# Nanobody substitutions against the XerC core-binding domain

The target is the core-binding (CB) domain of the tyrosine recombinase XerC from Stutzerimonas stutzeri.

Target sequence: MQNELDAYFEYLRSARQLSGHSLDAYRRDLDKVLTYCERERIAGWRDLQGRHLRHLIAEQHRQGQSSRSLARLLSSVRGLYRYLN

Starting nanobody (VHH), numbered sequentially along the chain: QVQLQESGGGLVQAGGSLRLSCAASGQTDDVDEMGWFRQAPGKEREFVALIDWDLGGTYYADSVQGRFTISRDNAETTVYLQMNSLKPEDTAVYYCAASGRLSSRRPEDYDYWGQGTQVTVSS

A model of the two together, with the target as the first chain:
């Protein structure tokens, strides 16, 4: 999972020329997903399912994350899966 | 288990339109994406379009981008494929597929399949 994530951020930096601040925000979002995957023993990005994403979003909401922060998290995940596919 | 039933196939002249439907039944709470694949005689099954519930995105094969539109019913687990500007090379059996995965374009990632509906585009 980490190797694909590192490749994605290299792609964002080199091919899309995103700023360091934008990359930091996307990395923070996707690190939350990776931490969730490690805790739930989800081995690969292909093994992550919609029910897992719903579970993570619900947890983040209960921990006080704003709707804006949750929408950004979903956008970060969407960008990663567009890249992986 | 999830059962998928396609409908709406048929014969149409080039440049015409068809709308396919796929109704899912059973344990539909396990479904997070639905998509369409097609298989022409002698060829492998290929990705056409998908819609993802949780990510909220639609995705298309390059060959159908701008001509086909995938959509879903808000209240039910039913997807539609609006096919416009049809070409003879769109002739195939169209299969509805479903999975709990995120935005997969590979047939092997889909757990549930319909029996297919024939689409024939005459020149």
């Amino acid at each position: 999972m980490q190797n694909e994530l590192d490749a994605y951020f290299e792609y964002l930096r080199s091919a899309r020329q995103l700023s360091g601040h934008s990359l930091d925000a996307y990395r923070r979002d996707l690190d939350k997903v990776l931490t969730y995957c490690e805790r739930e023993r989800i081995a690969g990005w292909r093994d992550l399912q919609g029910r897992h994403l719903r579970h993570l979003i619900a947890e983040q909401h209960r921990q006080g994350q704003s709707s804006r922060s949750l929408a950004r998290l979903l956008s970060s995940v969407r960008g990663l899966y567009r890249y992986l596919n | 288990q999830v059962q998928l039933q396609e409908s709406g196939g048929g014969l149409v002249q080039a440049g015409g339109s068809l709308r396919l439907s796929c109704a899912a039944s059973g344990q539909t709470d396990d479904v997070d994406e639905m998509g369409w694949f097609r298989q022409a005689p002698g060829k492998e099954r290929e990705f056409v379009a998908l819609i993802d519930w949780d990510l909220g995105g639609t995705y298309y094969a390059d060959s159908v981008q701008g001509r086909f539109t995938i959509s879903r019913d808000n209240a039910e687990t039913t997807v539609y494929l609006q096919m416009n500007s049809l070409k003879p090379e769109d002739t195939a059996v169209y299969y509805c597929a479903a999975s709990g995965r995120l935005s997969s374009r590979r047939p092997e990632d889909y757990d549930y399949w319909g029996q297919g509906t024939q689409v024939t585009v005459s020149s």

All structures and binding changes here are computed by a model, and none is measured.

## The CDR2 and CDR3 loops

With G100S and R106E in CDR3, the binder likely ranks below the starting design, which remains the running best. Neither sequence settles into a reliable pose, so contacts cannot explain the difference.

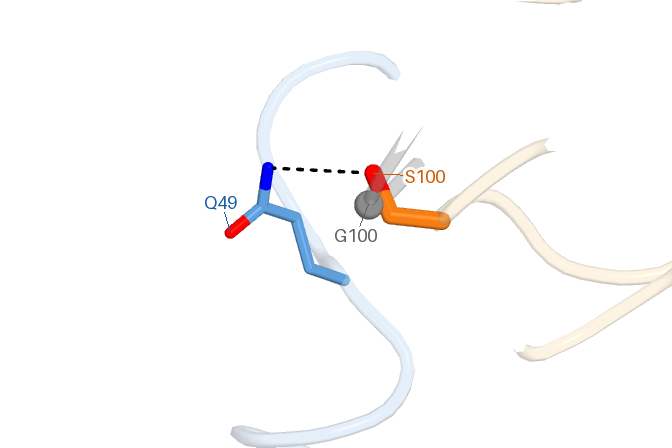
G100S near target Q49, with old side chains in gray, new ones in orange and target residues in blue. Only one of the repeated predictions is pictured each time, with dashes for its possible hydrogen bonds; the text counts only contacts that most of the models share.

With D52N and Y59L installed in CDR2, the nanobody is predicted to be a superior binder, and both are kept. A credible pose emerges, in which binder L59 rests against target N85 and binder N52 has no consistent partner. Either substitution could be responsible.

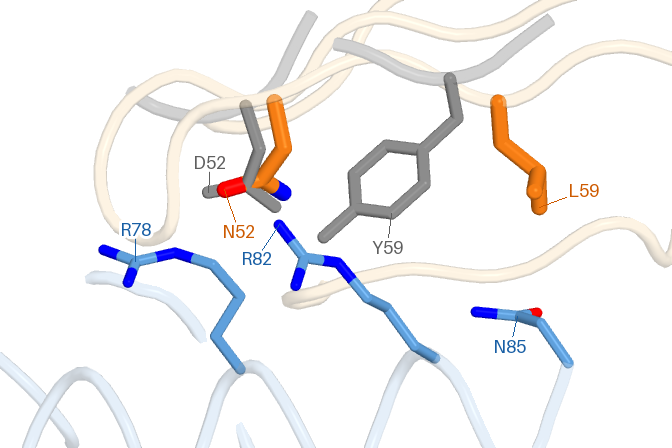
Y59L and D52N with target R78, R82 and N85.

L102K and S103R in CDR3 lower predicted affinity sharply. In the running best, binder L102 nestles among target L48, Q49, L53 and Y81, while binder S103 lies against Y81 and hydrogen-bonds to N85. The mutant has no reliable pose, perhaps because long, charged side chains suit this largely hydrophobic patch poorly.

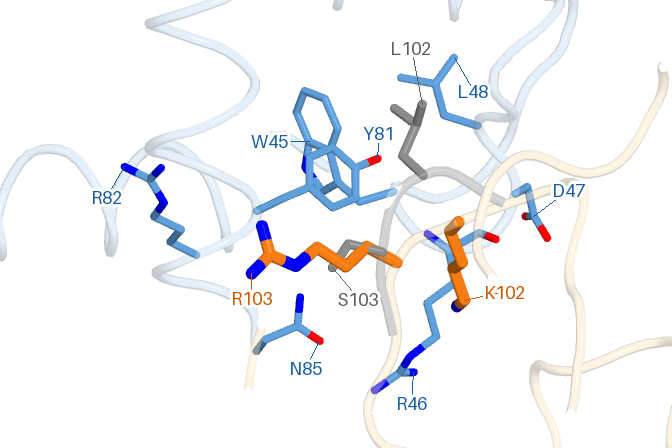
L102K and S103R, overlaid on the earlier pose, with target residues including L48, Y81 and N85.

## Around target G50 and R54

The D54M mutant, in CDR2, is modelled to bind better and becomes the running best. Binder D54 forms a salt bridge with target R54. Methionine gives that up but still lies along R54 and reaches target L53 and L74, while binder L55 loses touch with L53. Covering these leucines appears to be worth more than the charge pair.

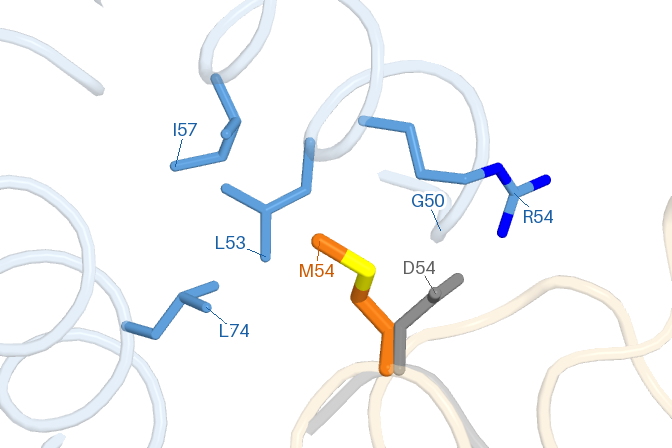
D54M with target G50, L53, R54, I57 and L74.

What D32N in CDR1 produces is much tighter predicted binding, and it is carried forward. Asparagine keeps the aspartate's contact with target G50 but loses its salt bridge to R54. Elsewhere, binder L102 gains a backbone-to-backbone hydrogen bond with target L48, while binder L55 and L59 leave target Y81 and N85, respectively. A neutral side chain of the same size may be easier to bury against G50, letting CDR3 seat more closely.

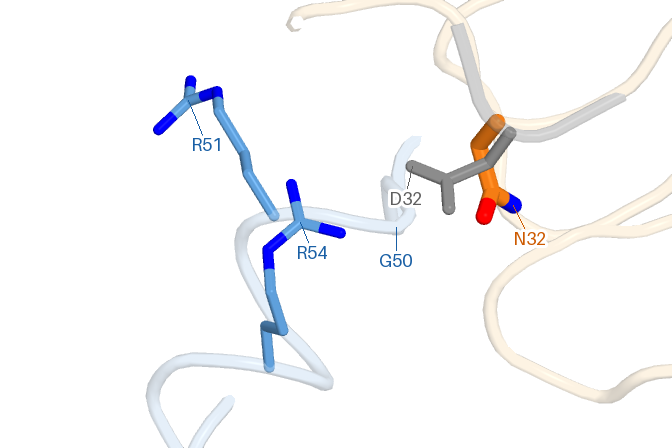
D32N with target G50, R51 and R54.

## The hydrophobic patch and its margins

Modelling of T58L in CDR2 with L102F in CDR3 places the mutant far below the running best. Binder T58 only grazes target R82, and leucine there finds no lasting contact. Phenylalanine at 102 keeps the leucine's neighbours and adds target G50, but the backbone hydrogen bond to L48 disappears, as does the bond from binder R101 to the backbone of target R46. The ring may push CDR3 out of place, although T58L could also contribute.

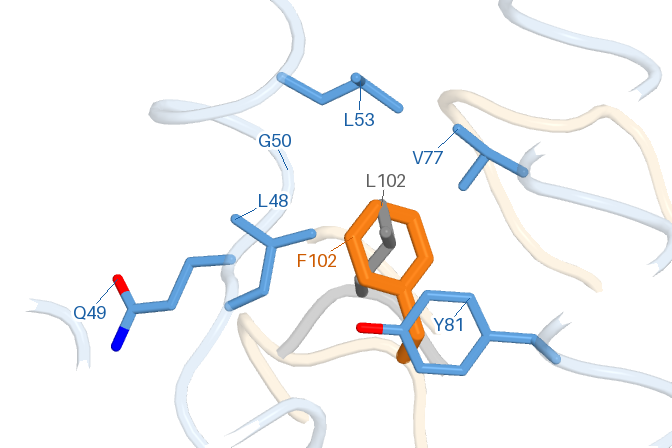
L102F with target L48, Q49, G50, L53, V77 and Y81.

With E33I in CDR1 and G57S in CDR2, the binder likely ranks alongside the running best, so the pair is not adopted. Binder position 33 stays clear of the target, while the new serine meets target R78. Binder D29 and L59 gain contacts with target R54 and N85, respectively, but binder S103 stops packing on Y81 and R105 on N85. These shifts may cancel.

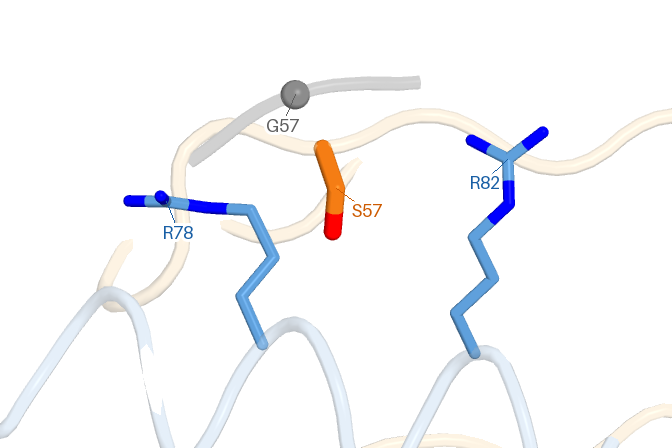
G57S with target R78 and R82.

With N32S installed, the nanobody is expected to be a far inferior binder. Asparagine sits against target G50, whereas the shorter serine hardly reaches it. New contacts elsewhere, including a salt bridge from binder D30 to target R54, do not compensate. Position 32 therefore seems to need enough length as well as neutrality.

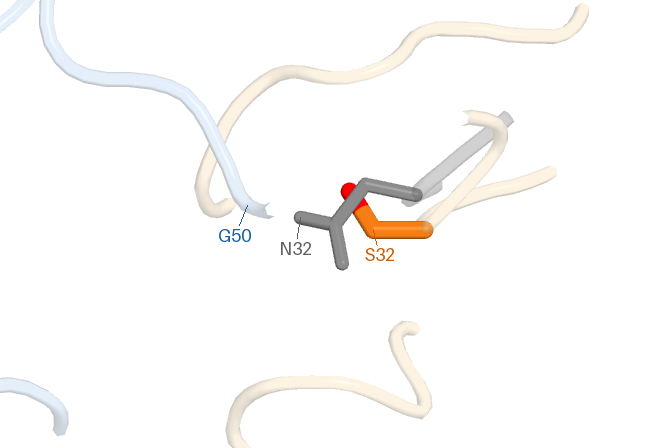
N32S with target G50.

T58P in CDR2 and R105F in CDR3 together lower predicted affinity. Proline loses the threonine's faint touch on target R82, and phenylalanine only brushes target N85, against which binder R105 rests. A flexible, polar arginine may suit that site better, but proline could also strain CDR2.

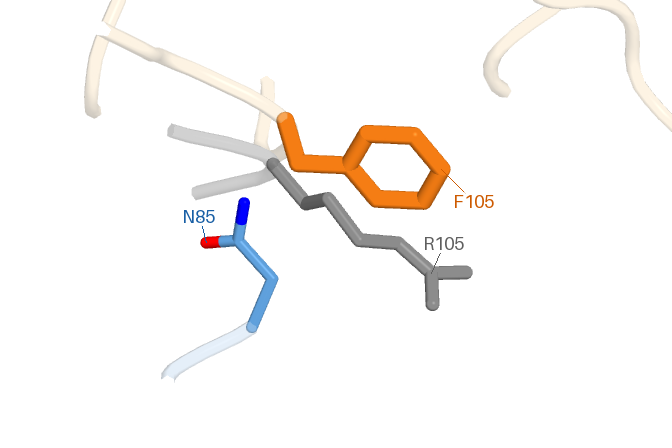
R105F with target N85.

The W53L mutant, in CDR2, is modelled to bind much worse and is dropped. Neither tryptophan nor leucine at binder position 53 holds a contact with the target, and the mutant even gains contacts elsewhere, so the interface does not explain the loss. The tryptophan may support the binder's own loops.

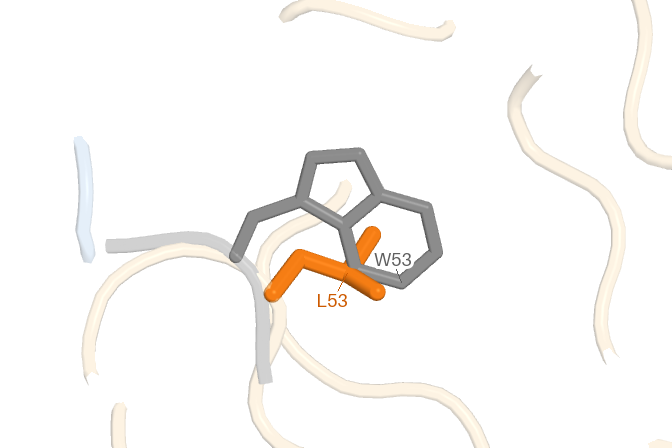
W53L, with no target residue close enough to be drawn.

What L102I produces is essentially unaltered predicted binding, and leucine stays. Isoleucine touches the same target residues, L48, Q49, L53 and Y81, and preserves the backbone hydrogen bond to L48. The patch seems to accept either aliphatic shape at this size.

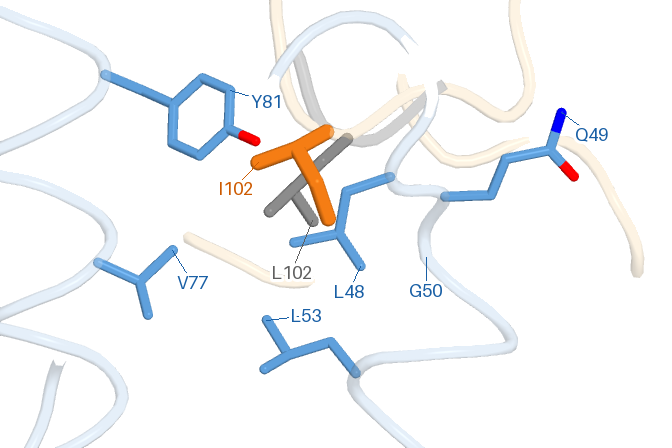
L102I with target L48, Q49, G50, L53, V77 and Y81.

Modelling of L55Q in CDR2 with R106E in CDR3 places the mutant below the running best. Like binder L55, glutamine lies against target V77 and R78 and keeps a backbone hydrogen bond to R78, though it is more polar. Glutamate at 106 removes a positive charge near target R46 but forms no stable contact, and binder L102 loses its backbone bond to target L48. R106E has now appeared twice in mutants that fare worse, though never alone.

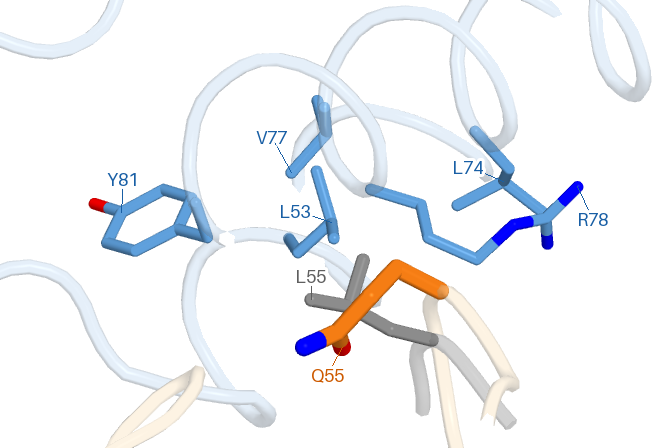
L55Q with target L53, L74, V77, R78 and Y81.

With N32L and L102Y, the binder likely ranks far below the running best. No dependable pose remains to compare with the fit of binder N32 on target G50 and binder L102 in the hydrophobic patch. Trouble from tyrosine would be consistent with the phenylalanine mutant, but the loss of the amide at 32 may matter as well.

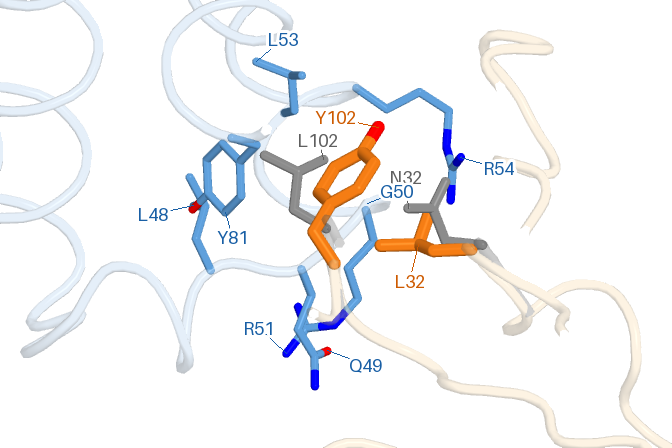
L102Y and N32L, overlaid on the earlier pose, with target residues including L48, G50, L53, R54 and Y81.

## The helical face from target G50 to Y81

With M54L and G57S installed in CDR2, the nanobody is predicted to be a superior binder, and this mutant becomes the running best. Binder M54 by now touches only target L53 and R54, whereas leucine also reaches G50 and L74. Serine at 57 adds contact with target R78, and binder L59 returns to target N85. G57S brought no predicted gain alongside E33I, which hints that the branched leucine matters more, but neither substitution is tested alone.

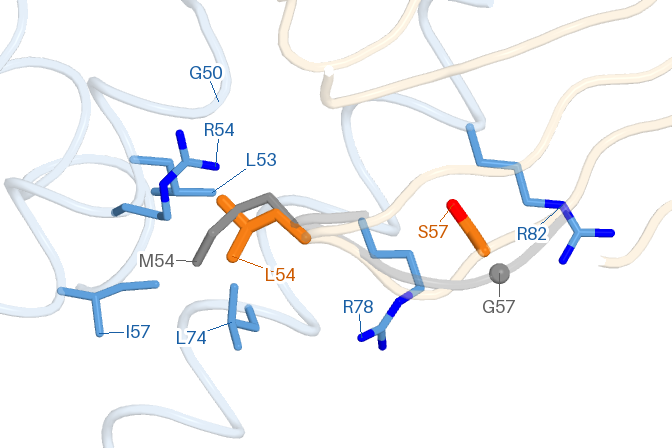
M54L and G57S with target residues including G50, L53, R54, L74 and R78.

E33I and L102I leave predicted affinity about the same and are not carried forward. Binder position 33 again has no regular partner. Isoleucine at 102 retains the leucine's contacts and adds target Q49, and binder D30 forms a salt bridge with target R54. As before, that charge pair comes with no apparent benefit.

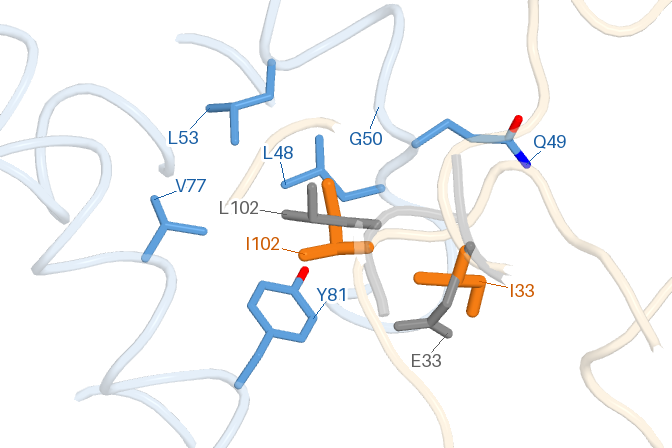
L102I and E33I with target L48, Q49, G50, L53, V77 and Y81.

The L55W mutant is modelled to bind much worse and is dropped. Tryptophan still lies on target V77 and R78 but loses the leucine's backbone hydrogen bond to R78. Binder L54 also pulls away from target G50 and R54, and binder S57 from R78, suggesting that the large ring displaces CDR2.

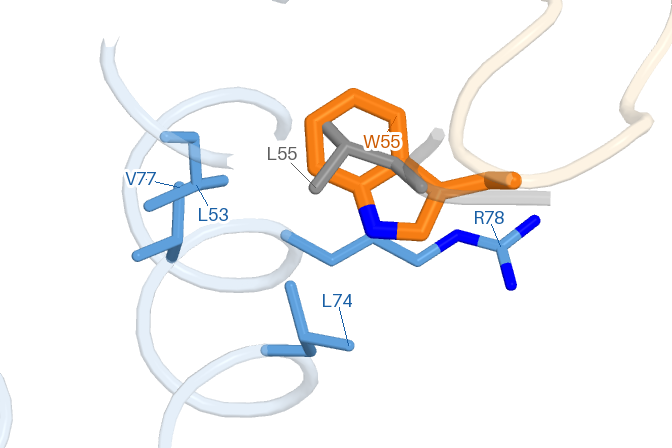
L55W with target L53, L74, V77 and R78.

What L54F produces is much weaker predicted binding. Phenylalanine keeps the leucine's contacts with target L53, R54 and L74 but loses G50. Since methionine and leucine both do well here, a rigid ring is probably too bulky or the wrong shape for the site.

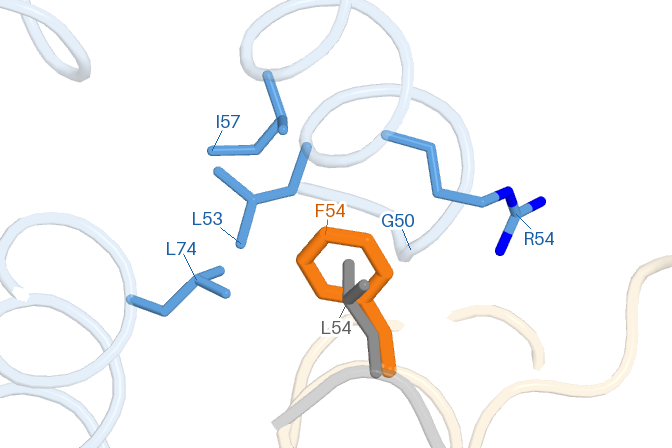
L54F with target G50, L53, R54, I57 and L74.

## What the target wants from a binder

The best design overall carries D32N, D52N, D54L, G57S and Y59L. It has a confidently modelled interface and is predicted to bind far better than the starting nanobody.

Final sequence: QVQLQESGGGLVQAGGSLRLSCAASGQTDDVNEMGWFRQAPGKEREFVALINWLLGSTLYADSVQGRFTISRDNAETTVYLQMNSLKPEDTAVYYCAASGRLSSRRPEDYDYWGQGTQVTVSS

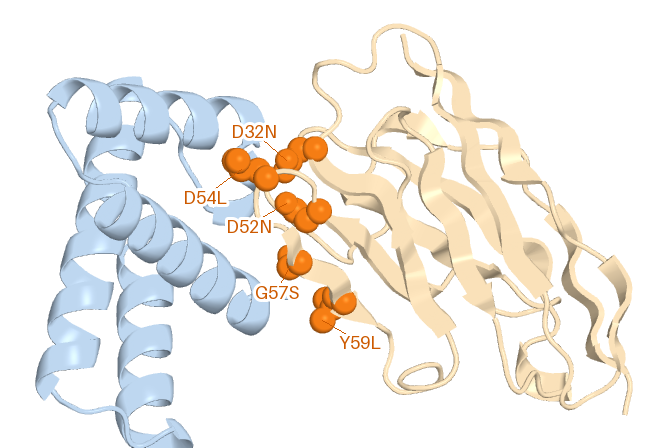
The whole final complex, with the target in pale blue, the binder in pale orange and side chains that differ from the start as orange spheres.

The predictions favor medium-sized aliphatic side chains at the centre of the interface. Binder L54 covers target G50, L53, R54 and L74, and binder L55 lies on V77 and R78. Leucine or isoleucine at binder position 102 fits against target L48, L53 and Y81. Beside them, asparagine is preferred to aspartate or serine at binder position 32, against target G50.

Backbone-to-backbone hydrogen bonds join binder G100 and L102 to target G50 and L48, and the backbone of binder L55 bonds to R78. Around the edge, binder S103, R105 and L59 meet target N85, binder S57 meets R78, and binder R101 and D109 engage R46, although these contributions are not tested individually. Binder W53 is worth keeping despite its lack of target contacts.

The predictions argue against aromatic rings at binder positions 54 and 55. From paired substitutions only, they also discourage rings at 102, long positive side chains at 102 and 103, and glutamate at 106. Salt bridges to target R54 appear dispensable, since the designs that fare better give them up while holding a close fit to the target's helices.